A histidine wedged between two prolines stands out among the surface loops that form the binding site on this target, a putative blue copper protein from bacteria.

The target sequence is: MSVRTGVTTLIAVAAVFTLTSCGGESQGSTEQAPVEISVKNLAYSPNSVTVHTGQTVTWIFEDQGMPHDVVFAELGIKSDLQGSGTYSQTFDKAGTFTYTCTPHPNMTGTIIVEE

The starting design is a minibinder of 94 residues: QPFSPEERRRILRRLRELMREGLEGEEAHYRAQRGRTRKINAAVARRDPEALRLLIEEIERFVEETDLPASQRTSYEALILYARKLRRKVKAAQ

Predicted structure:
């Protein structure tokens, strides 16, 4: 499985959400709303997200310096232990992938990747 | 061997008490871990690798001397590894 991983220093978020009320897709635009997961209060929030192949998911480590990671055992990939900053993962293959935190095994989450 | 209604109520109350005590124990554990994390972060901000060494040794001693549940031991072992990584970074920056 070809999966790209990276540690990205993510800065302040001025993510302007345009509500997609009409259900149209922009042909010729590759800009998508960022998919972000907050790592806080010993949890991943949201703990389940659905993305499409080629999309990138970013975890923001904001649990007051408590070290966490993101471990996809089925995929054989994991982030470093981080007390701050971000971790990003691009998903190129459809499937359902569960992940956990090594030091906190009750912290779990799911990424559902659709074509 | 059926339990009387009074016995069932008593058993259920005891189970709820044990669950609450377990949740309180987990919360106390994470609160203590946060306290240690705060001290580690402060030592990093001061660029004080000796303070980090002493904090790491304190946590190592605590883990060695305390009969921790497996999940709590794993959490402190991860904190130790993370603190060692931070200490190496602080030393390399000096």
């Amino acid at each position: 499985m070809s999966v790209r991983t990276g540690v990205t220093t993510l800065i302040a978020v001025a993510a302007v959400f345009t509500l997609t009320s009409c259900g149209g897709e922009s042909q010729g635009s590759t800009e998508q709303a960022p998919v972000e997961i907050s790592v806080k209060n010993l949890a991943y929030s949201p703990n389940s997200v659905t993305v499409h192949t080629g999309q990138t998911v970013t975890w923001i480590f904001e649990d007051q310096g408590m070290p966490h990671d993101v471990v996809f055992a089925e995929l054989g990939i994991k982030s470093d232990l981080q007390g701050s900053g971000t971790y990003s993962q691009t998903f190129d293959k459809a499937g359902t992938f569960t992940y956990t935190c090594t030091p906190h095994p009750n912290m779990t989450g799911t990424i559902i990747v659709e074509e | 061997q059926p339990f009387s209604p009074e016995e069932r109520r008593r058993i259920l109350r005891r189970l709820r008490e044990l669950m609450r005590e377990g949740l309180e124990g987990e919360e106390a554990h994470y609160r203590a871990q946060r306290g240690r994390t705060r001290k580690i972060n402060a030592a990093v901000a001061r660029r004080d690798p000796e303070a980090l060494r002493l904090l790491i040794e304190e946590i190592e001693r605590f883990v060695e001397e305390t009969d921790l549940p497996a999940s709590q031991r794993t959490s402190y072992e991860a904190l130790i590894l993370y603190a060692r990584k931070l200490r190496r970074k602080v030393k390399a920056a000096q």

All structures and binding outcomes here are computed, and none has been measured in an experiment.

Two helices of the binder face the loops. On helix 2, Tyr30 rests against the target's Leu42 and His104, Gln33 against its Met66, and Thr37 against its Gly65. Binder Arg34 also touches Met66 and holds target Asp63 through a salt bridge and a backbone hydrogen bond. On helix 4, Ser75 and Ala78 meet the target's Pro103, while Leu79 and Tyr82 meet its Pro67. Each variant is made from the best design so far, called the parent, and judged against it.

What happens when Y30L+S75D alters both helices at once? The pair is predicted to diminish binding. In the parent, Tyr30 lies against target Leu42 and His104, and Ser75 hydrogen-bonds to the backbone of target Pro103. Leucine gives up the aromatic ring, and a charged aspartate cannot donate a hydrogen bond to a backbone carbonyl. Either could matter, but the variant cannot be placed reliably on the target, and neither swap is kept.

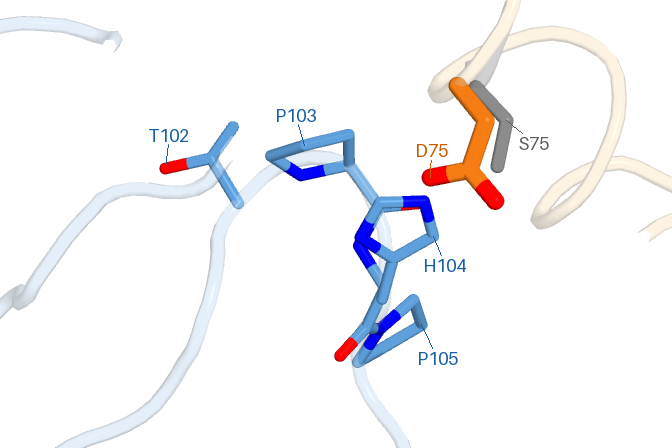
S75D is laid onto the parent's pose near target Pro103 and His104, with the old side chain in gray, the new one in orange and target residues in blue. These views use one predicted model apiece and draw its polar contacts as dashes; only those that persist from model to model count as bonds in the text.

How does Y30Q fare on its own? It is predicted to be tolerated, with binding about level. Glutamine keeps the contact with target Leu42 and loses the one with His104, which suggests that the ring is dispensable in this setting. With nothing gained, the parent retains Tyr30.

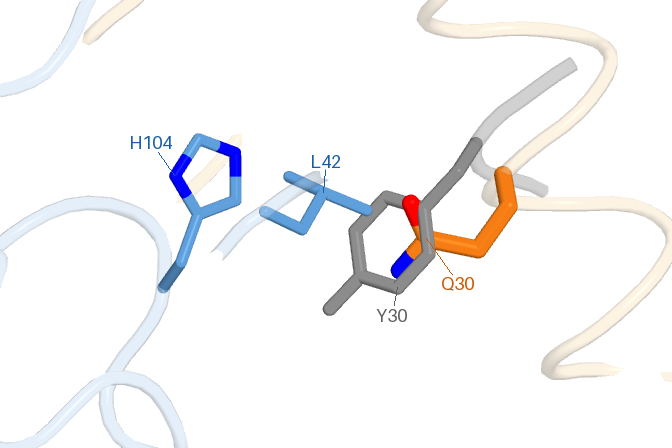
Y30Q is shown beside target Leu42 and His104.

What does R34N do, putting a short amide in place of arginine? Computed binding goes down, and Arg34 stays. No dependable model of this complex emerges, but asparagine cannot form the salt bridge to target Asp63, and it is probably too short to reach that residue while also covering Met66.

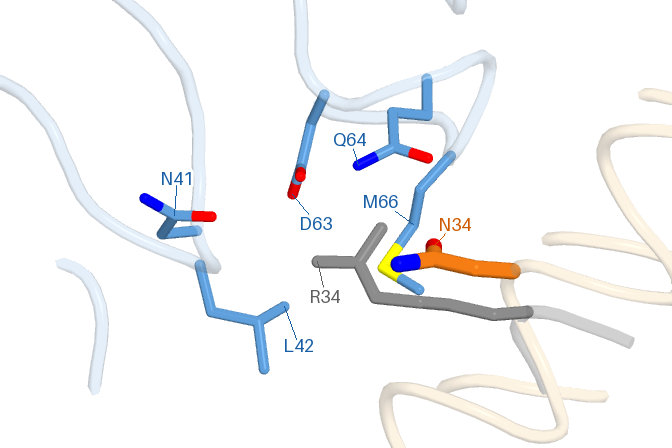
R34N appears with target Leu42, Asp63 and Met66.

And if two swaps on helix 2 come together, as Y30F+R34E? The calculation disfavors the combination, so the parent stands. Phenylalanine keeps the ring that lay on target Leu42 and His104, while glutamate brings a negative charge to where arginine paired with target Asp63. Repulsion is a plausible cause, although the new arrangement is uncertain and the two swaps are not tested separately.

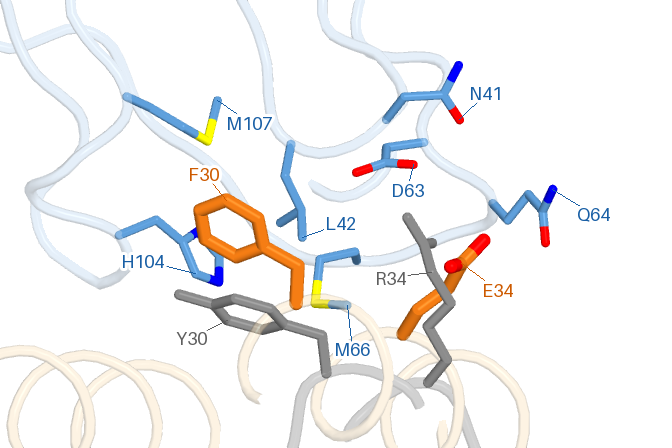
Y30F+R34E is overlaid on the parent's pose, among target Leu42, Asp63, Met66 and His104.

What comes of trading one ring for another with Y82H? Predicted binding is essentially unchanged. The binder's Tyr82 touches target Pro67, Gln82 and Gly83 and hydrogen-bonds to the Gly83 backbone, whereas histidine keeps only Pro67. The outer contacts therefore seem to add little. The swap is not carried forward.

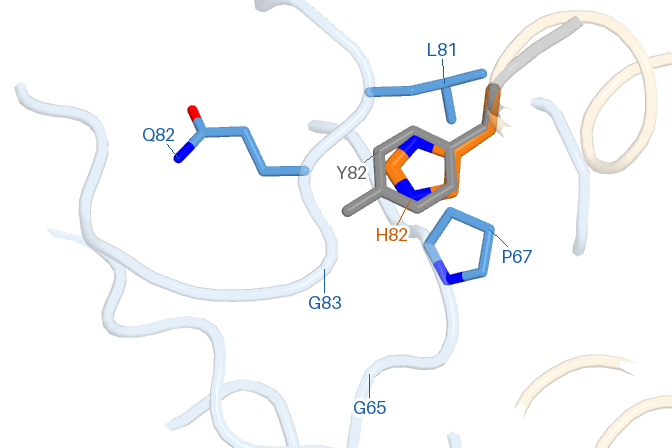
Y82H is seen against target Pro67, Gln82 and Gly83.

How does the site respond to R34D? This variant is a poorer predicted binder and is set aside. Its position on the target is unresolved, but chemistry offers a reading: aspartate lacks the length with which arginine reached target Met66, and it confronts Asp63 with a like charge in place of a hydrogen-bond donor.

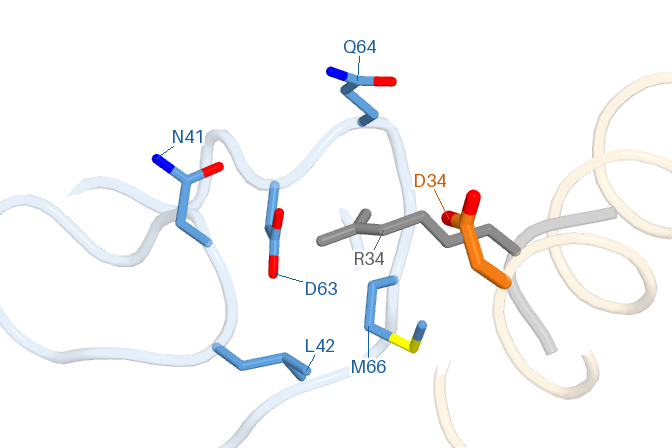
R34D is drawn with target Asp63, Gln64 and Met66.

Does the modest extra bulk of S71T+A78V change anything? Computed binding holds about steady, and the parent remains. Ser71 only grazes target Pro103, and threonine finds no lasting contact there. Valine at binder position 78 keeps alanine's contact with Pro103 and adds target Leu81. There appears to be room for it, though the pair brings no net benefit.

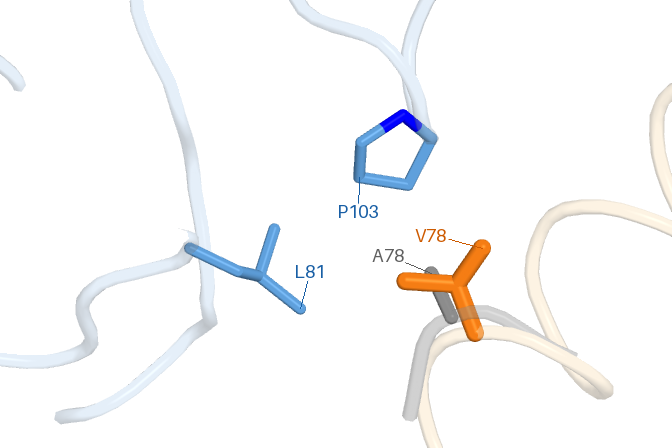
A78V is shown with target Leu81 and Pro103.

What about trimming helix 4 with A78G+Y82L? The change is predicted to be damaging and is dropped. Glycine removes the methyl group that sat on target Pro103 and tends to loosen a helix, while leucine replaces the ring that spanned target Pro67, Gln82 and Gly83. The complex is not modelled with confidence, and the loss cannot be assigned to either swap.

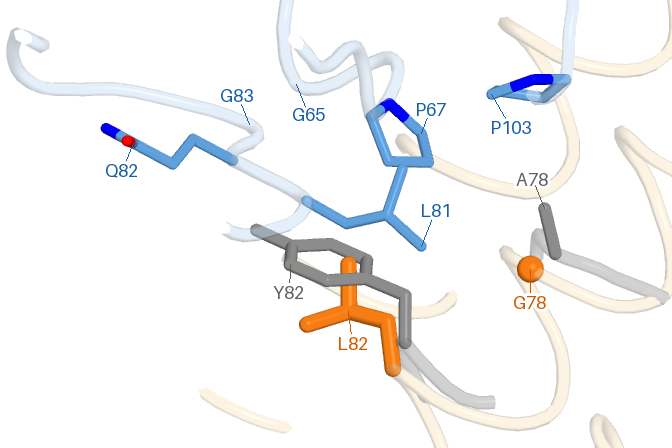
A78G+Y82L is superimposed on the parent's pose near target Pro67, Gly83 and Pro103.

What follows when Q33E turns an amide into an acid of nearly the same shape? It is predicted to boost binding greatly, and this variant becomes the parent. Gln33 simply leaned on target Met66. Glutamate keeps that contact and also meets target His104, forming a hydrogen bond with it. A carboxylate is a strong acceptor for a histidine NH, so the likely gain is a good polar partnership added without sacrificing packing.

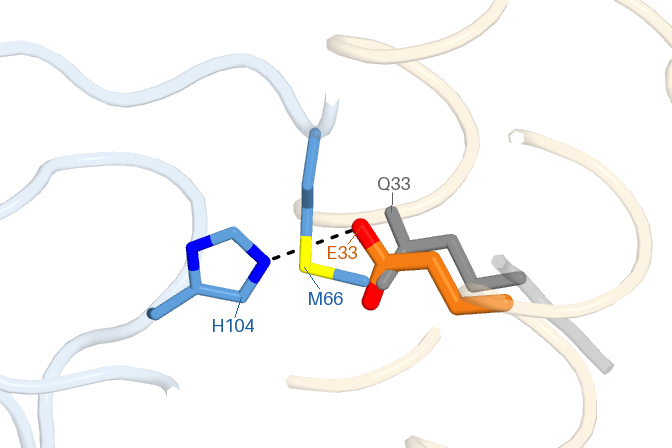
Q33E sits beside target Met66 and His104.

With Glu33 in place, what is the effect of R34Y? Computed binding goes up, and Tyr34 is carried forward. In this parent, arginine makes a salt bridge to target Asp63 and touches Met66. Tyrosine hydrogen-bonds to Asp63 and spreads across target Leu42, Asp63, Gln64 and Met66, although binder Thr74 loses its contact with target Thr102. Read alongside the earlier swaps here, this suggests that reach, packing surface and a hydrogen-bond donor matter more than positive charge.

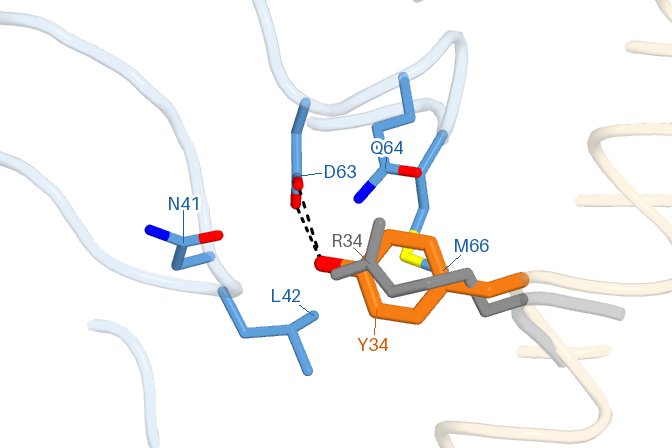
R34Y is pictured among target Leu42, Asp63, Gln64 and Met66.

How do the larger side chains of T37Y+S75L fare? They make a far poorer predicted binder, and both are discarded. The parent's Thr37 lies against target Gly65 and Met66, and its Ser75 against target Pro103. Contact with a glycine means a close approach to the backbone, so crowding is a reasonable guess, but there is no trustworthy structure to show which swap is responsible.

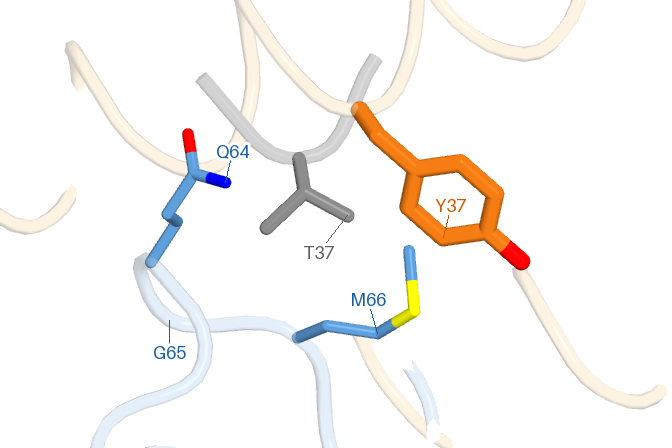
T37Y is laid onto the parent's pose next to target Gln64, Gly65 and Met66.

Where does E33P+R38H lead? The pair is disfavored by the calculation and is not kept. Pro33 still touches target Met66 but loses the hydrogen bond to His104, and proline may also strain the helix. His38, like the arginine before it, only brushes target Gln64. New hydrogen bonds appear from binder Thr37 and Thr74 to the backbones of target Gln64 and Pro103, and from binder Ser75 to His104, yet they apparently do not compensate.

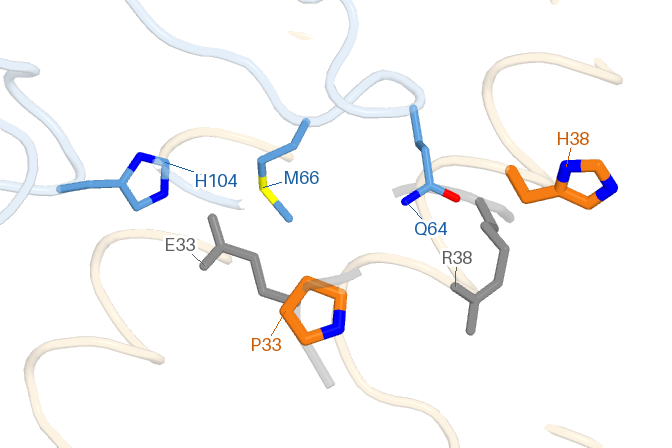
E33P+R38H is shown with target Gln64, Met66 and His104.

Farther along the binder's helix 2, what does N41V do? Computed binding goes down sharply, so Asn41 stays. In the parent, this asparagine hydrogen-bonds to the backbone of target Gln64, which valine's hydrocarbon side chain cannot do. The bond may anchor this end of the helix, though that remains an inference because the variant has no reliable placement.

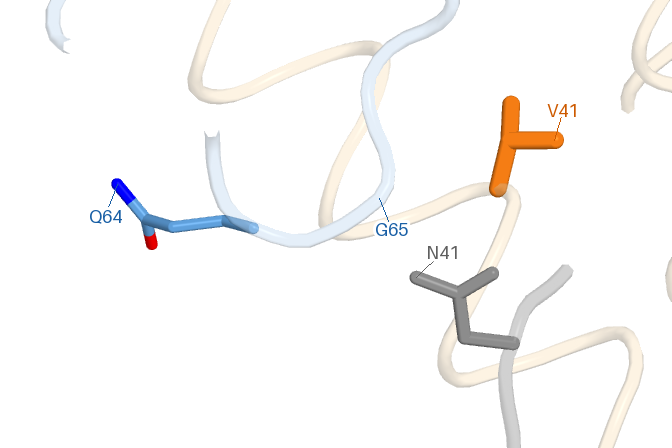
The binder's N41V is overlaid on the parent's pose by target Gln64 and Gly65.

What if one side chain shortens while another lengthens, in E33D+S75Q? The result is predicted to be severely damaging, leaving the parent in place. Asp33 retains the charge and the contact with target Met66, but makes no hydrogen bond to His104. Gln75 lies against His104, whereas serine lay against target Pro103. Aspartate may be one carbon too short for the histidine, although the glutamine could share the blame.

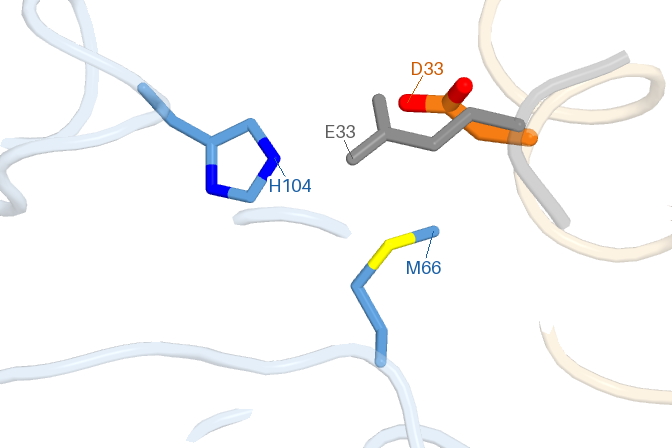
E33D appears next to target Met66 and His104.

How does the more hydrophobic K39L+Y82F compare? It is a better predicted binder and takes over as the parent. Phe82 keeps tyrosine's contacts with target Pro67, Leu81, Gln82 and Gly83, without the hydrogen bond to Gly83. Neither lysine nor leucine at binder position 39 stays in touch with the target. Elsewhere, binder Glu33 gains packing against His104 and binder Asn41 loses its bond to Gln64. These contacts do not clearly explain the gain, and neither swap can claim it alone.

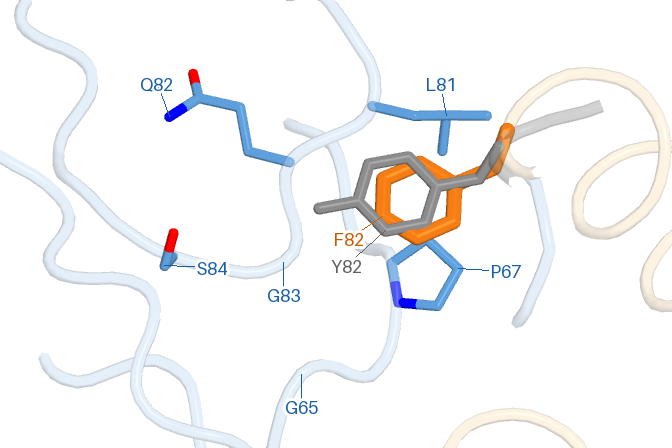
Y82F is drawn against target Pro67, Leu81, Gln82 and Gly83.

What does T74R+F82V bring to helix 4? It is predicted to be advantageous, and both swaps enter the parent. Arg74 touches target Thr102, as threonine does in the previous parent, and adds a hydrogen bond to its backbone. Val82 keeps only target Pro67 from the ring's wider footprint. Meanwhile, binder Asn41 regains its bond to Gln64, Ser71 meets target Pro105, and Ala78 reaches Pro67. A long donor at one end and less bulk at the other may let the helix settle differently, but their shares are unknown.

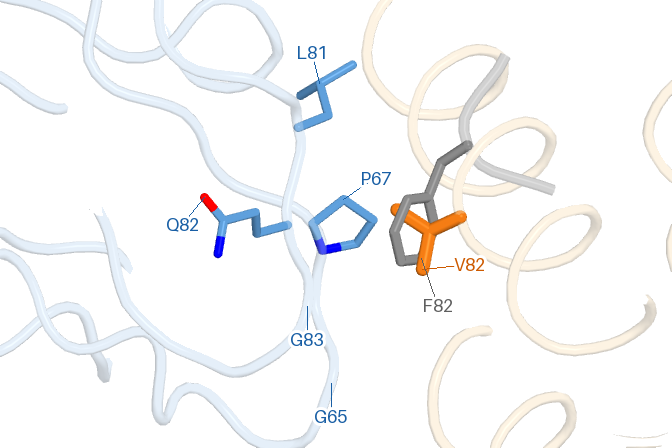
F82V is seen with target Pro67, Leu81, Gln82 and Gly83.

What difference does a single methyl group make, in A78G alone? Removing it is predicted to diminish binding, and alanine is retained. Ala78 nestles among target Pro67, Leu81 and Pro103, while glycine merely skims the first two. Lost hydrophobic packing, perhaps with a more flexible helix, would fit this result, the earlier glycine variant and the tolerance of valine.

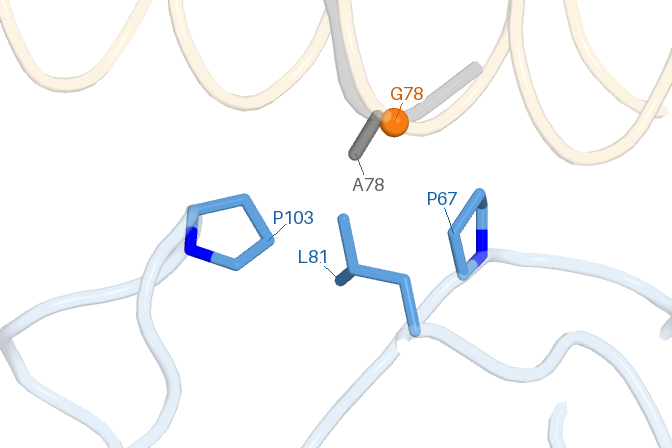
A78G is shown among target Pro67, Leu81 and Pro103.

Does a long, charged side chain suit the site probed by T37R? The calculation strongly disfavors it, and Thr37 remains. Arginine keeps the contact with target Gly65 and even hydrogen-bonds to its backbone, but loses Met66, while binder Leu79 parts from target Pro67. As in the variant with tyrosine here, a large residue may disturb a close fit, at a cost that one new hydrogen bond does not repay.

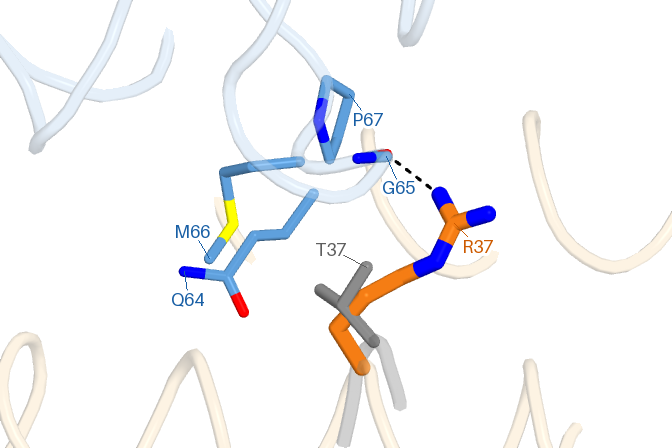
T37R is pictured beside target Gly65, Met66 and Pro67.

The best design overall carries Q33E+R34Y+K39L+T74R+Y82V. It is a far better predicted binder than the starting design, and its interface is modelled with confidence.

Its sequence is: QPFSPEERRRILRRLRELMREGLEGEEAHYRAEYGRTRLINAAVARRDPEALRLLIEEIERFVEETDLPASQRRSYEALILVARKLRRKVKAAQ

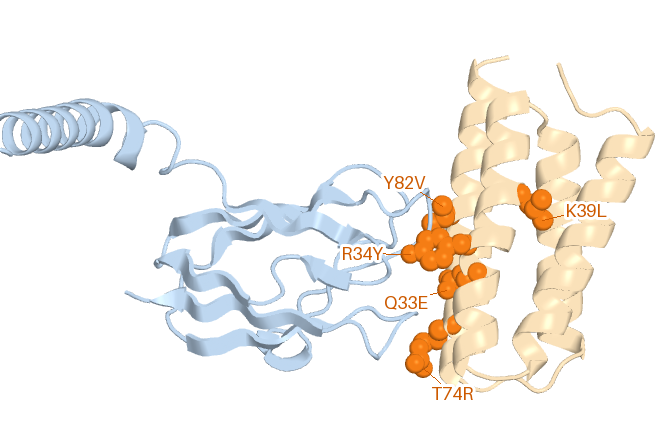
The whole final complex is shown with the target in pale blue, the binder in pale orange and the side chains that differ from the start as orange spheres.

Against this target, the predictions favor a binder whose helix 2 combines packing around target Met66 with well-placed hydrogen bonds. The clearest preferences, each isolated by a single swap, are glutamate at binder position 33 to reach target His104, and tyrosine at 34 to bond with target Asp63 while covering Leu42, Gln64 and Met66. They also favor keeping the binder's compact Thr37 over target Gly65, and its Asn41 as a polar partner for the Gln64 backbone. Binder Tyr30 ends up against His104 and bonded to the Pro103 backbone, although glutamine is tolerated there in the starting design.

On helix 4, the calculations favor modest hydrophobic side chains at 78, 79 and 82 around target Pro67, with position 78 also meeting Leu81 and Pro103. Position 82 appears to need neither a ring nor a hydroxyl. Arginine at 74, bonded to the backbone of target Thr102, is supported only as part of a pair, as is leucine at 39. The predictions argue against short or acidic residues at 34, bulk at 37, valine at 41, glycine at 78, and swaps at 33 that give up the bond to the histidine. Serine is the cautious choice at 75, since every variant that replaces it lowers computed binding, though always in company with another swap.